# Changing a nanobody against a Mesorhizobium DUF4102 protein

The target is a DUF4102 domain-containing protein from Mesorhizobium sp.

Target sequence: MAHGESAVKITKRTVDAVKANGTDFYVFDSELIGFGIRVRSTGAMSYIVRYRAGSGRSAPVKRVTIAKVGKVTPDQARDVADITRVAEIRGGRLS

Starting nanobody, numbered sequentially rather than by an antibody scheme: DVQLVESGGGLVQPGGSLRLSCAASESFSSGRTMAWYRQGPGEQRELVAVITKFGRTRYADSVKGRFTISRDNAKNMVYLLMSNLRPEDTAVYYCNRMWGGPWGQGTQVTVSS

Backbone model:
Amino acid sequence: MAHGESAVKITKRTVDAVKANGTDFYVFDSELIGFGIRVRSTGAMSYIVRYRAGSGRSAPVKRVTIAKVGKVTPDQARDVADITRVAEIRGGRLS
Amino acid sequence: DVQLVESGGGLVQPGGSLRLSCAASESFSSGRTMAWYRQGPGEQRELVAVITKFGRTRYADSVKGRFTISRDNAKNMVYLLMSNLRPEDTAVYYCNRMWGGPWGQGTQVTVSS
């Protein structure tokens, strides 16, 4: 899950600066690989986490919606994204 | 140059308790999900417990209900309180970031009657 597009630390300032452009797109976080914002063509924004579900490079990539932007802070969303990924990737070896 | 130091291990009888400490630099640990791992004799290193920046936790089934991970973000400390210890908990315990980083020396925990 290499990150190369639009890598930026997601903060309130970053979120407030996002502008809809008539397409769906993502802004990915520079601090937590796979954490990002999904921006809909309408301007609706949600925090997401993208990760491989399981070990190895052949494991399927999943994308999970965390919360709508505005319902939690970016740091809280990152926190939820991280624990979500741990639970999924470690295959129930953690609970 | 040292980014984390584990301490608090020792020799303890079954049923006993220990509290491990991980002193990490701010640049290494601040804002990061932290974890305790352990490696028993002849075994691969395994994840034991995880704690996020805001205190969300997860535990390996083998330690759930007996171990408690906690952190003090102001002091860049991570702790593992181990209770009702068993011989199979014997291992070198390591603290690290959940998603990578260099390993410290660890701290030896030995549970033996």

Every structure and every shift in binding described here is a computed prediction, and none has been measured.

## 1. Thr33 to Asn

Changing the binder's Thr33 to Asn, in CDR1, is expected to reduce affinity. Threonine both hydrogen-bonds to target Asp82 and rests against it, whereas asparagine keeps only the bond. In CDR2, binder Lys53 and Arg56 also lose their salt bridges to target Asp75 and Asp79, respectively. The starting design remains the current lead, against which the next variant is judged.

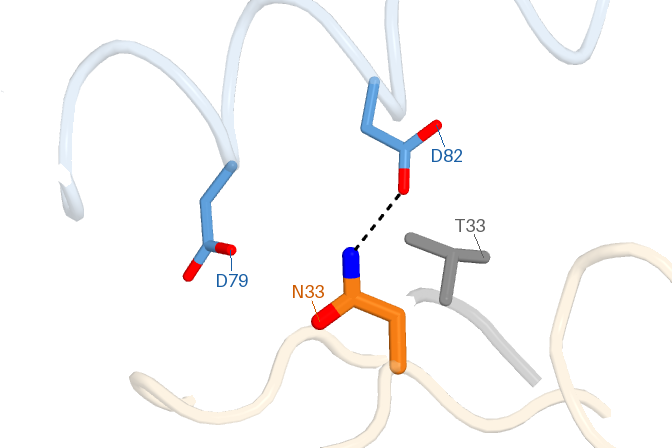
Thr33 to Asn near target Asp79 and Asp82, with the old side chain gray, the new one orange and target residues blue. In every panel, a dashed line is a polar contact in that particular model; a bond that most other predictions lack is treated as absent in the text.

## 2. Phe54 to Tyr and Met98 to Trp

With Phe54 to Tyr in CDR2 and Met98 to Trp in CDR3, the modelled interaction gets much weaker. In the current lead, the phenylalanine lies against target Asp75, Gln76 and Asp79, and the methionine against target Val86. Both replacements add bulk, which may not fit, but the variant has no reliable pose to show whether either clashes.

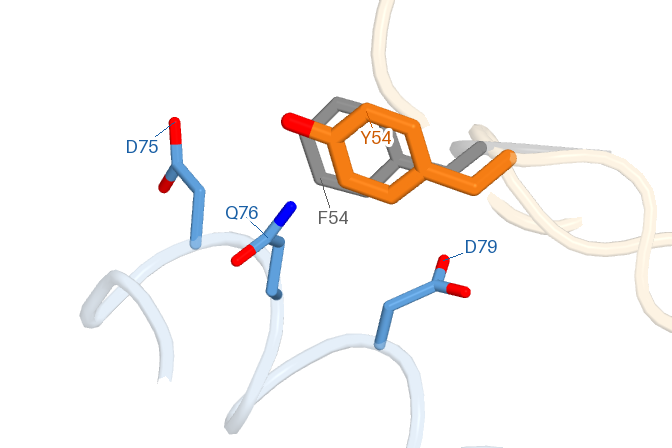
Phe54 to Tyr beside target Asp75, Gln76 and Asp79.

## 3. Arg56 to Tyr and Arg58 to Thr

Two CDR2 changes, Arg56 to Tyr and Arg58 to Thr, are predicted to diminish binding sharply. Both arginines touch target Ile83; the first also pairs with target Asp79, and the second reaches target Leu94 and Ser95. Removing positive charge near an acidic surface is a plausible cost, although the new contacts are too uncertain to read.

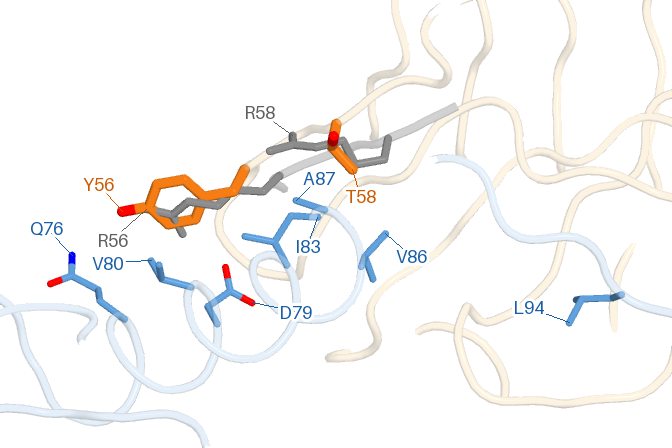
Arg56 to Tyr and Arg58 to Thr, with target residues including Asp79, Ile83 and Leu94.

## 4. Val50 to Pro and Arg56 to Asn

The predicted effect of Val50 to Pro with Arg56 to Asn, both in CDR2, is negative. Binder position 50 moves from target Val86 to Ile83 and Leu94, while position 56 trades its salt bridge to target Asp79 for a hydrogen bond. Binder Lys53 loses its backbone bond to that aspartate. Proline may distort the strand leading into the loop, but this variant cannot separate the two changes.

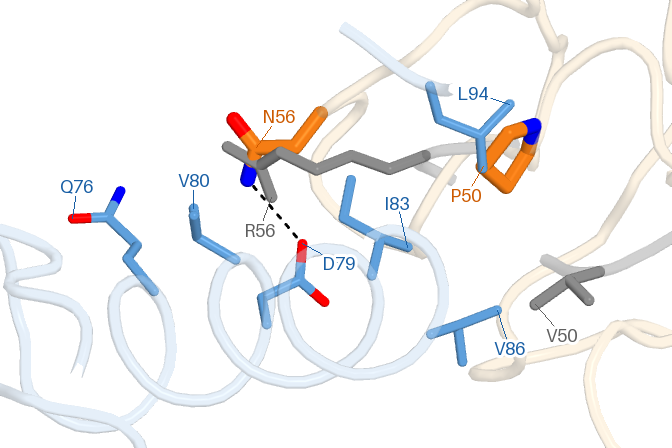
Val50 to Pro and Arg56 to Asn near target Asp79, Val80, Ile83, Val86 and Leu94.

## 5. Phe54 to Pro

Phe54 to Pro is expected to hurt badly. Besides the contacts of its ring, binder Phe54 makes a backbone hydrogen bond to target Asp79. Proline has no amide hydrogen to donate and restricts the shape of a loop. Either property could explain the result, though the variant cannot be placed dependably on the target.

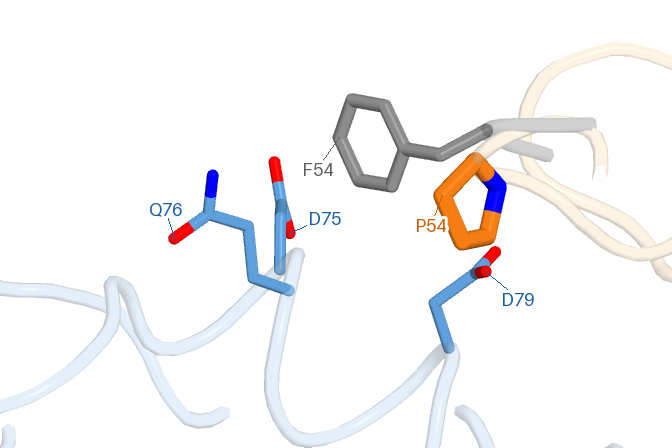
Phe54 to Pro, laid onto the earlier design's pose beside target Asp75, Gln76 and Asp79.

## 6. Thr33 to Leu and Phe54 to Leu

Together, Thr33 to Leu and Phe54 to Leu are predicted to boost binding. Binder Leu33 gives up the hydrogen bond to target Asp82 but still rests against it. Binder Leu54 keeps the backbone bond to target Asp79 and the packing against Gln76 and Asp79, although it and neighboring Lys53 let go of target Asp75.

These contacts, mostly retained or lost, do not explain the gain, and neither change can take sole credit. Both leucines are carried forward in the current lead.

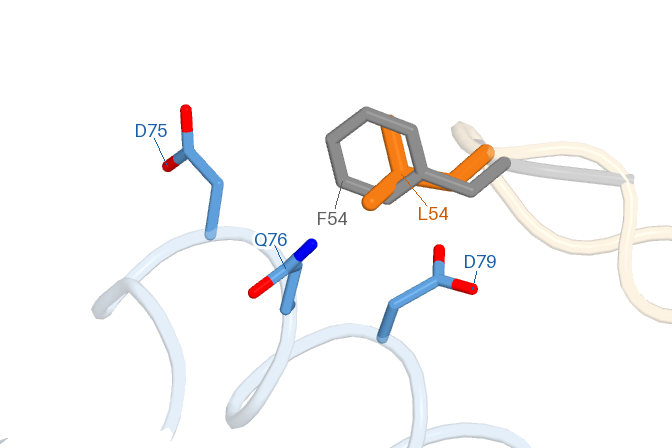
Phe54 to Leu beside target Asp75, Gln76 and Asp79.

## 7. Leu54 to Val and Arg56 to Lys

Combining Leu54 to Val with Arg56 to Lys makes the modelled interaction far weaker. Both original residues engage target Asp79. Valine is shorter than leucine and branches nearer the backbone, while lysine keeps the charge but lacks arginine's broad, flat end. With no trustworthy pose, these differences remain only possible causes.

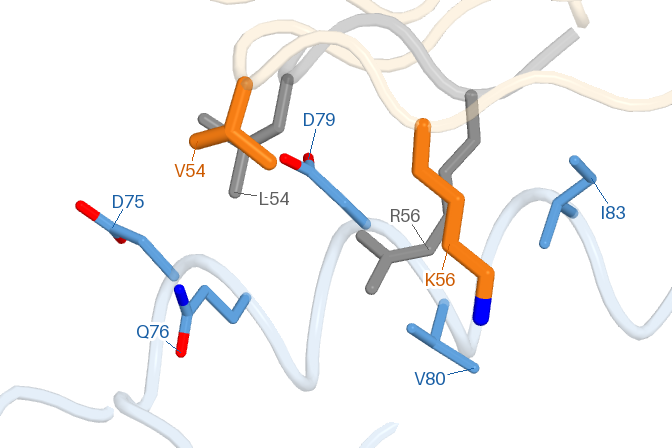
Leu54 to Val and Arg56 to Lys near target Gln76, Asp79, Val80 and Ile83.

## 8. Gly55 to Ser

Gly55 to Ser, in CDR2, leaves predicted binding about the same. The glycine only grazes target Asp79, and serine finds no lasting partner. The loop appears to accept a small side chain without benefiting from it, and the current lead keeps glycine.

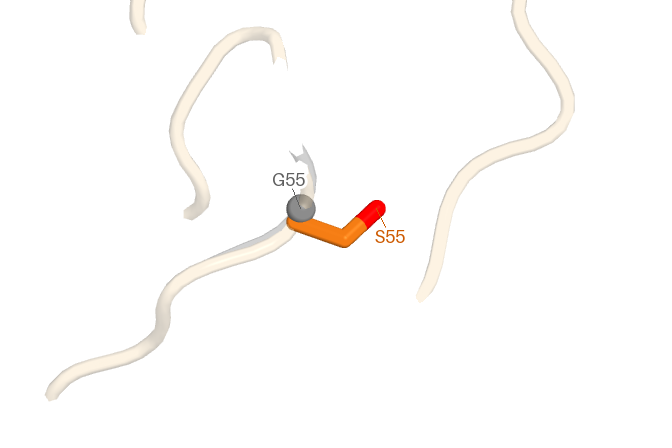
Gly55 to Ser, with no target residue near enough to be drawn.

## 9. Thr52 to Ser

Thr52 to Ser, in CDR2, is expected to enhance affinity. Serine preserves the hydrogen bond to target Asp79 but lacks threonine's methyl group and its packing against target Asp79 and Ile83. The binder shifts, and its Leu33 now reaches that isoleucine. Removing the methyl may let the surfaces settle together more favorably. Ser52 joins the two leucines in the current lead.

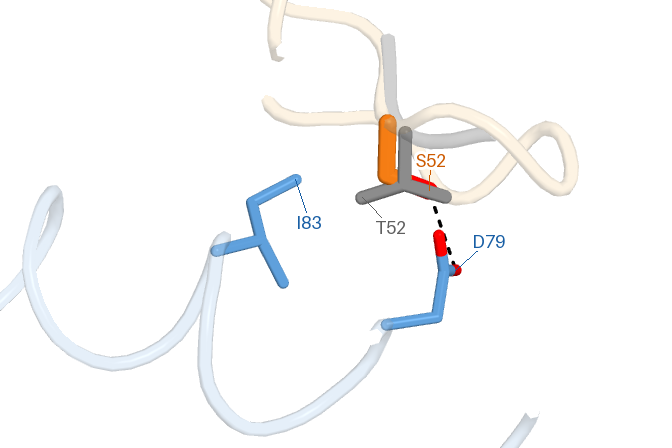
Thr52 to Ser beside target Asp79 and Ile83.

## 10. Ser52 to Tyr and Leu54 to Asn

For Ser52 to Tyr with Leu54 to Asn, the predicted effect is strongly negative. A large ring replaces the small hydrogen-bond partner of target Asp79, and a polar amide replaces the leucine lying against target Gln76. Crowding and lost packing are reasonable guesses, but no convincing arrangement of the complex emerges to test them.

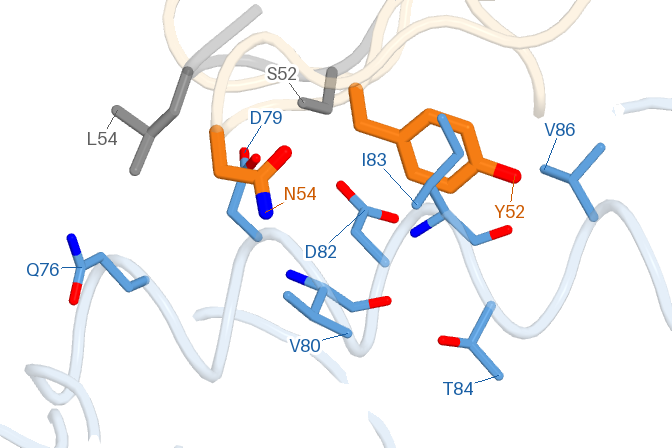
Ser52 to Tyr and Leu54 to Asn, laid onto the earlier design's pose near target Gln76, Asp79, Asp82 and Ile83.

## 11. Leu33 to Ser

The modelled interaction gets weaker on changing Leu33 to Ser. The pose moves, and binder Ser33 and Trp99 both gain hydrogen bonds to target Asp82, but leucine's packing against target Asp82 and Ile83 disappears. This single change suggests that nonpolar bulk is worth more here than a polar bond.

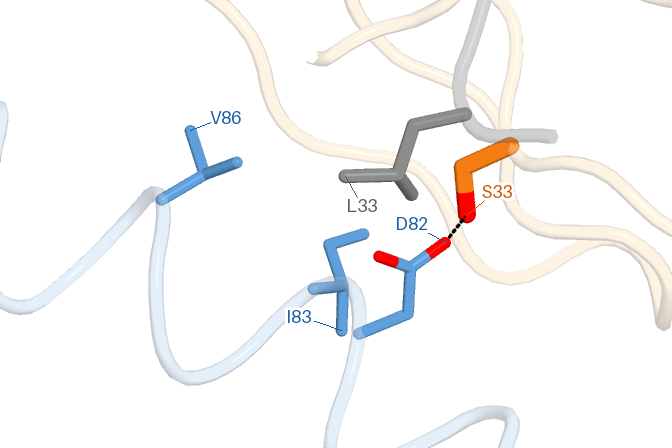
Leu33 to Ser near target Asp82, Ile83 and Val86.

## 12. Arg56 to Asn

On its own, Arg56 to Asn has little predicted effect. A hydrogen bond replaces the salt bridge to target Asp79, and this position's contact with target Val80 and Ile83 is lost. As the pose adjusts, binder Leu33, Arg58 and Met98 reach target Val86, Thr84 and Arg90, respectively, perhaps compensating. The salt bridge thus appears replaceable, though the current lead retains arginine.

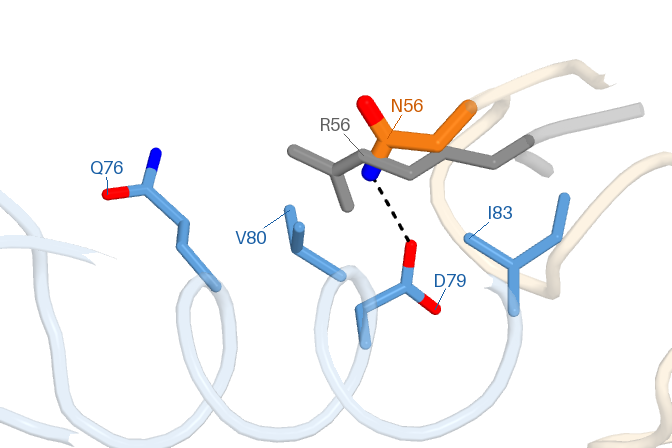
Arg56 to Asn beside target Gln76, Asp79, Val80 and Ile83.

## 13. Leu54 to Met

Leu54 to Met is expected neither to help nor to hurt appreciably. Methionine preserves the backbone bond to target Asp79 and the packing against Gln76 and Asp79, and extends to target Asp75. That extra reach seems to add little, so leucine stays.

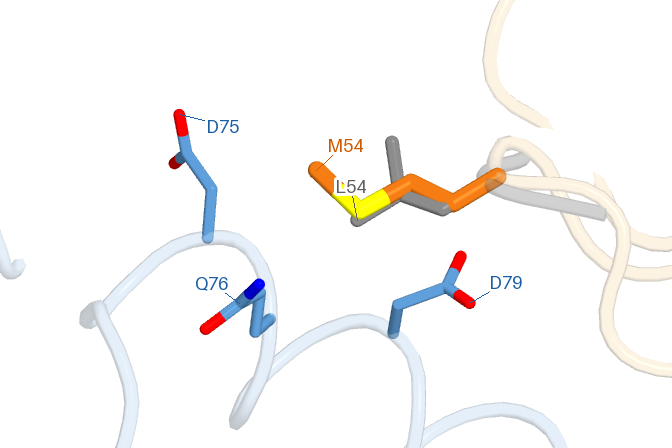
Leu54 to Met beside target Asp75, Gln76 and Asp79.

## 14. Trp99 to Asn

Predicted affinity is roughly unchanged by Trp99 to Asn in CDR3. Tryptophan lies against target Arg85 and Ile89, whereas asparagine makes no persistent contact. The binder repositions, bringing its Leu33 onto target Val86 and its framework Leu47 onto target Arg90, which may offset the loss. The change is not carried forward.

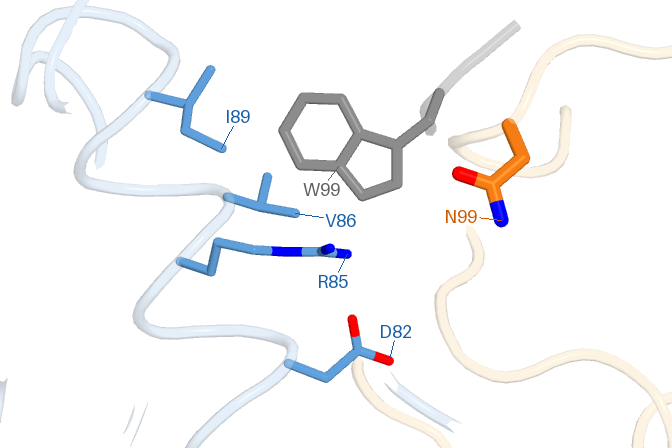
Trp99 to Asn near target Asp82, Arg85, Val86 and Ile89.

## 15. Arg56 to Pro

Arg56 to Pro is predicted to diminish binding greatly. Proline still touches target Val80 but loses the salt bridge to Asp79 and the contact with Ile83. Since asparagine is tolerated here, lost charge alone is an unlikely explanation. Proline also offers the aspartate no hydrogen bond and may strain CDR2.

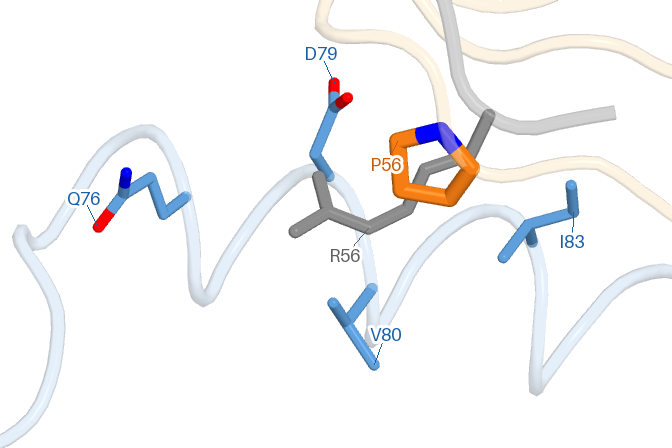
Arg56 to Pro beside target Gln76, Asp79, Val80 and Ile83.

## 16. Met98 to Ile

With Met98 to Ile, the modelled interaction holds about steady. Either hydrophobic side chain covers target Val86, and an added backbone hydrogen bond to target Arg90 brings no clear advantage. Methionine remains in the current lead.

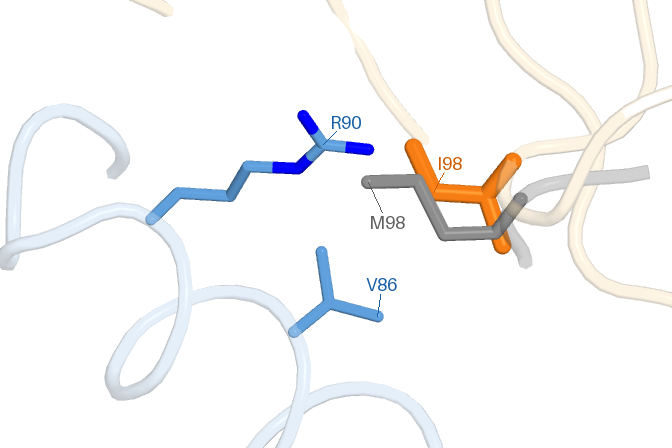
Met98 to Ile beside target Val86 and Arg90.

## 17. Leu33 to His and Tyr59 to Leu

Leu33 to His, paired with Tyr59 to Leu in CDR2, is expected to reduce affinity substantially. Histidine hydrogen-bonds to target Asp82 and touches Ile83, while binder position 59, previously without a steady partner, gains a backbone bond to target Ser95. However, the pose shifts, and binder Lys53 and Arg56 lose their bonds to target Asp79. The new bonds apparently fail to repay that disruption, whichever change causes it.

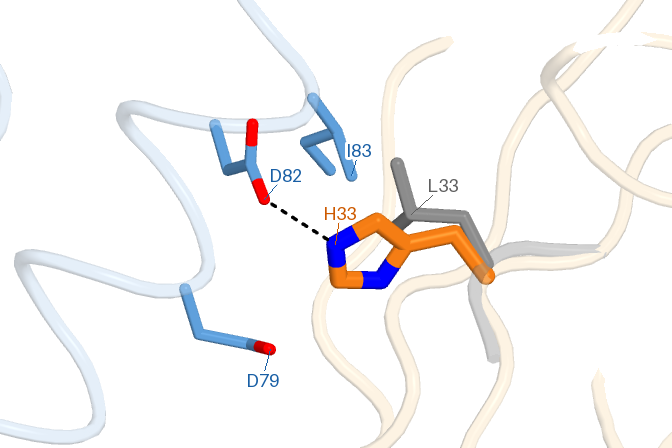
Leu33 to His near target Asp79, Asp82 and Ile83, with the old binder laid onto the new pose.

## 18. Leu33 to Arg and Ser52 to Gly

Leu33 to Arg with Ser52 to Gly has a large negative predicted effect. The arginine forms a salt bridge with target Asp82 but also approaches the positive charge of target Arg85. Glycine lacks the hydroxyl that bonds to target Asp79, and in the altered pose binder Arg56 loses its salt bridge there too. Repulsion and a looser hold on the aspartate may both contribute.

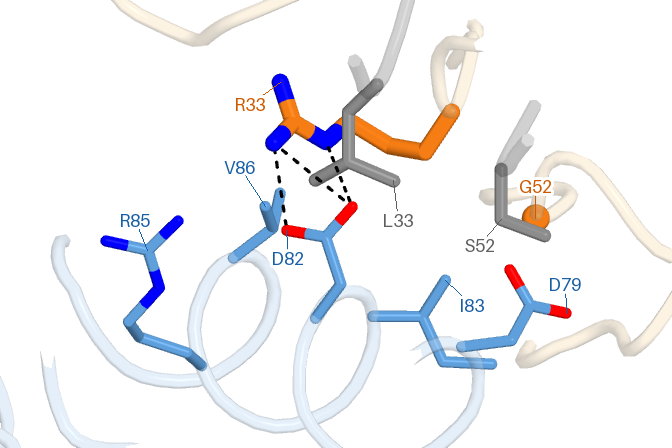
Leu33 to Arg and Ser52 to Gly near target Asp79, Asp82, Ile83, Arg85 and Val86.

## 19. Arg56 to Asp

Changing Arg56 to Asp is expected to hurt. Contact with target Ile83 survives, but a negative charge now sits beside target Asp79 where a salt bridge stood. Because the similarly sized, neutral asparagine is tolerated, repulsion is the likely cause. The current lead keeps arginine.

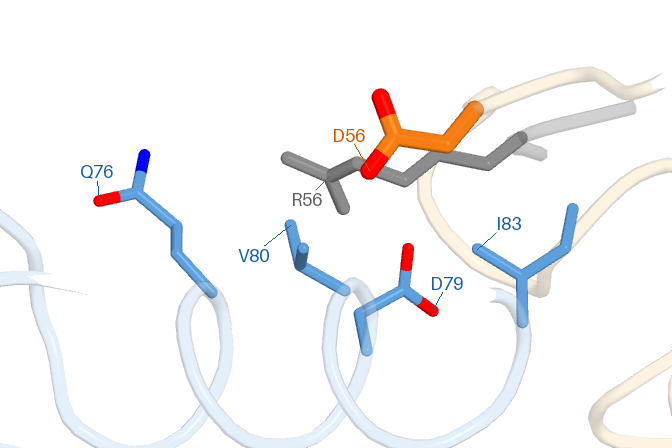
Arg56 to Asp beside target Gln76, Asp79, Val80 and Ile83.

## The resulting design

The best design overall is variant 9, which carries Thr33 to Leu, Thr52 to Ser and Phe54 to Leu. Its predicted binding is far stronger than that of the starting nanobody, and its interface is modelled with moderate confidence.

Final sequence: DVQLVESGGGLVQPGGSLRLSCAASESFSSGRLMAWYRQGPGEQRELVAVISKLGRTRYADSVKGRFTISRDNAKNMVYLLMSNLRPEDTAVYYCNRMWGGPWGQGTQVTVSS

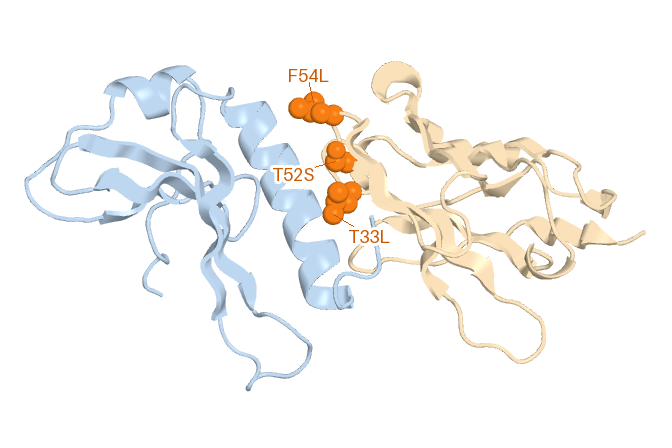
The whole final complex, with the target pale blue, the binder pale orange and side chains that differ from the start as orange spheres.

## What this target wants from a binder

The predictions favor a binder that surrounds Asp79, on the target's helical surface, with hydrogen-bond donors from CDR2. The binder supplies these through Ser52, the backbone at positions 53 and 54, and Arg56. Serine is preferred to threonine at 52, leucine or methionine suits 54, and asparagine can stand in for arginine at 56.

Beside this polar center, the models favor nonpolar contact with target Ile83 and Val86, provided by binder Leu33, Val50 and Met98, with further packing from Arg56 and Arg58. Leucine is preferred to serine at 33, and isoleucine serves about as well as methionine at 98. Binder positions 55 and 99 appear less demanding.

The predictions argue against proline at binder positions 54 and 56, a negative charge at 56, and small polar residues at 33. Large residues at 52 and histidine or arginine at 33 are also suspect, although they appear only in paired changes. An added hydrogen bond or salt bridge is not expected to pay if it costs the packing on target Ile83 or the network around target Asp79.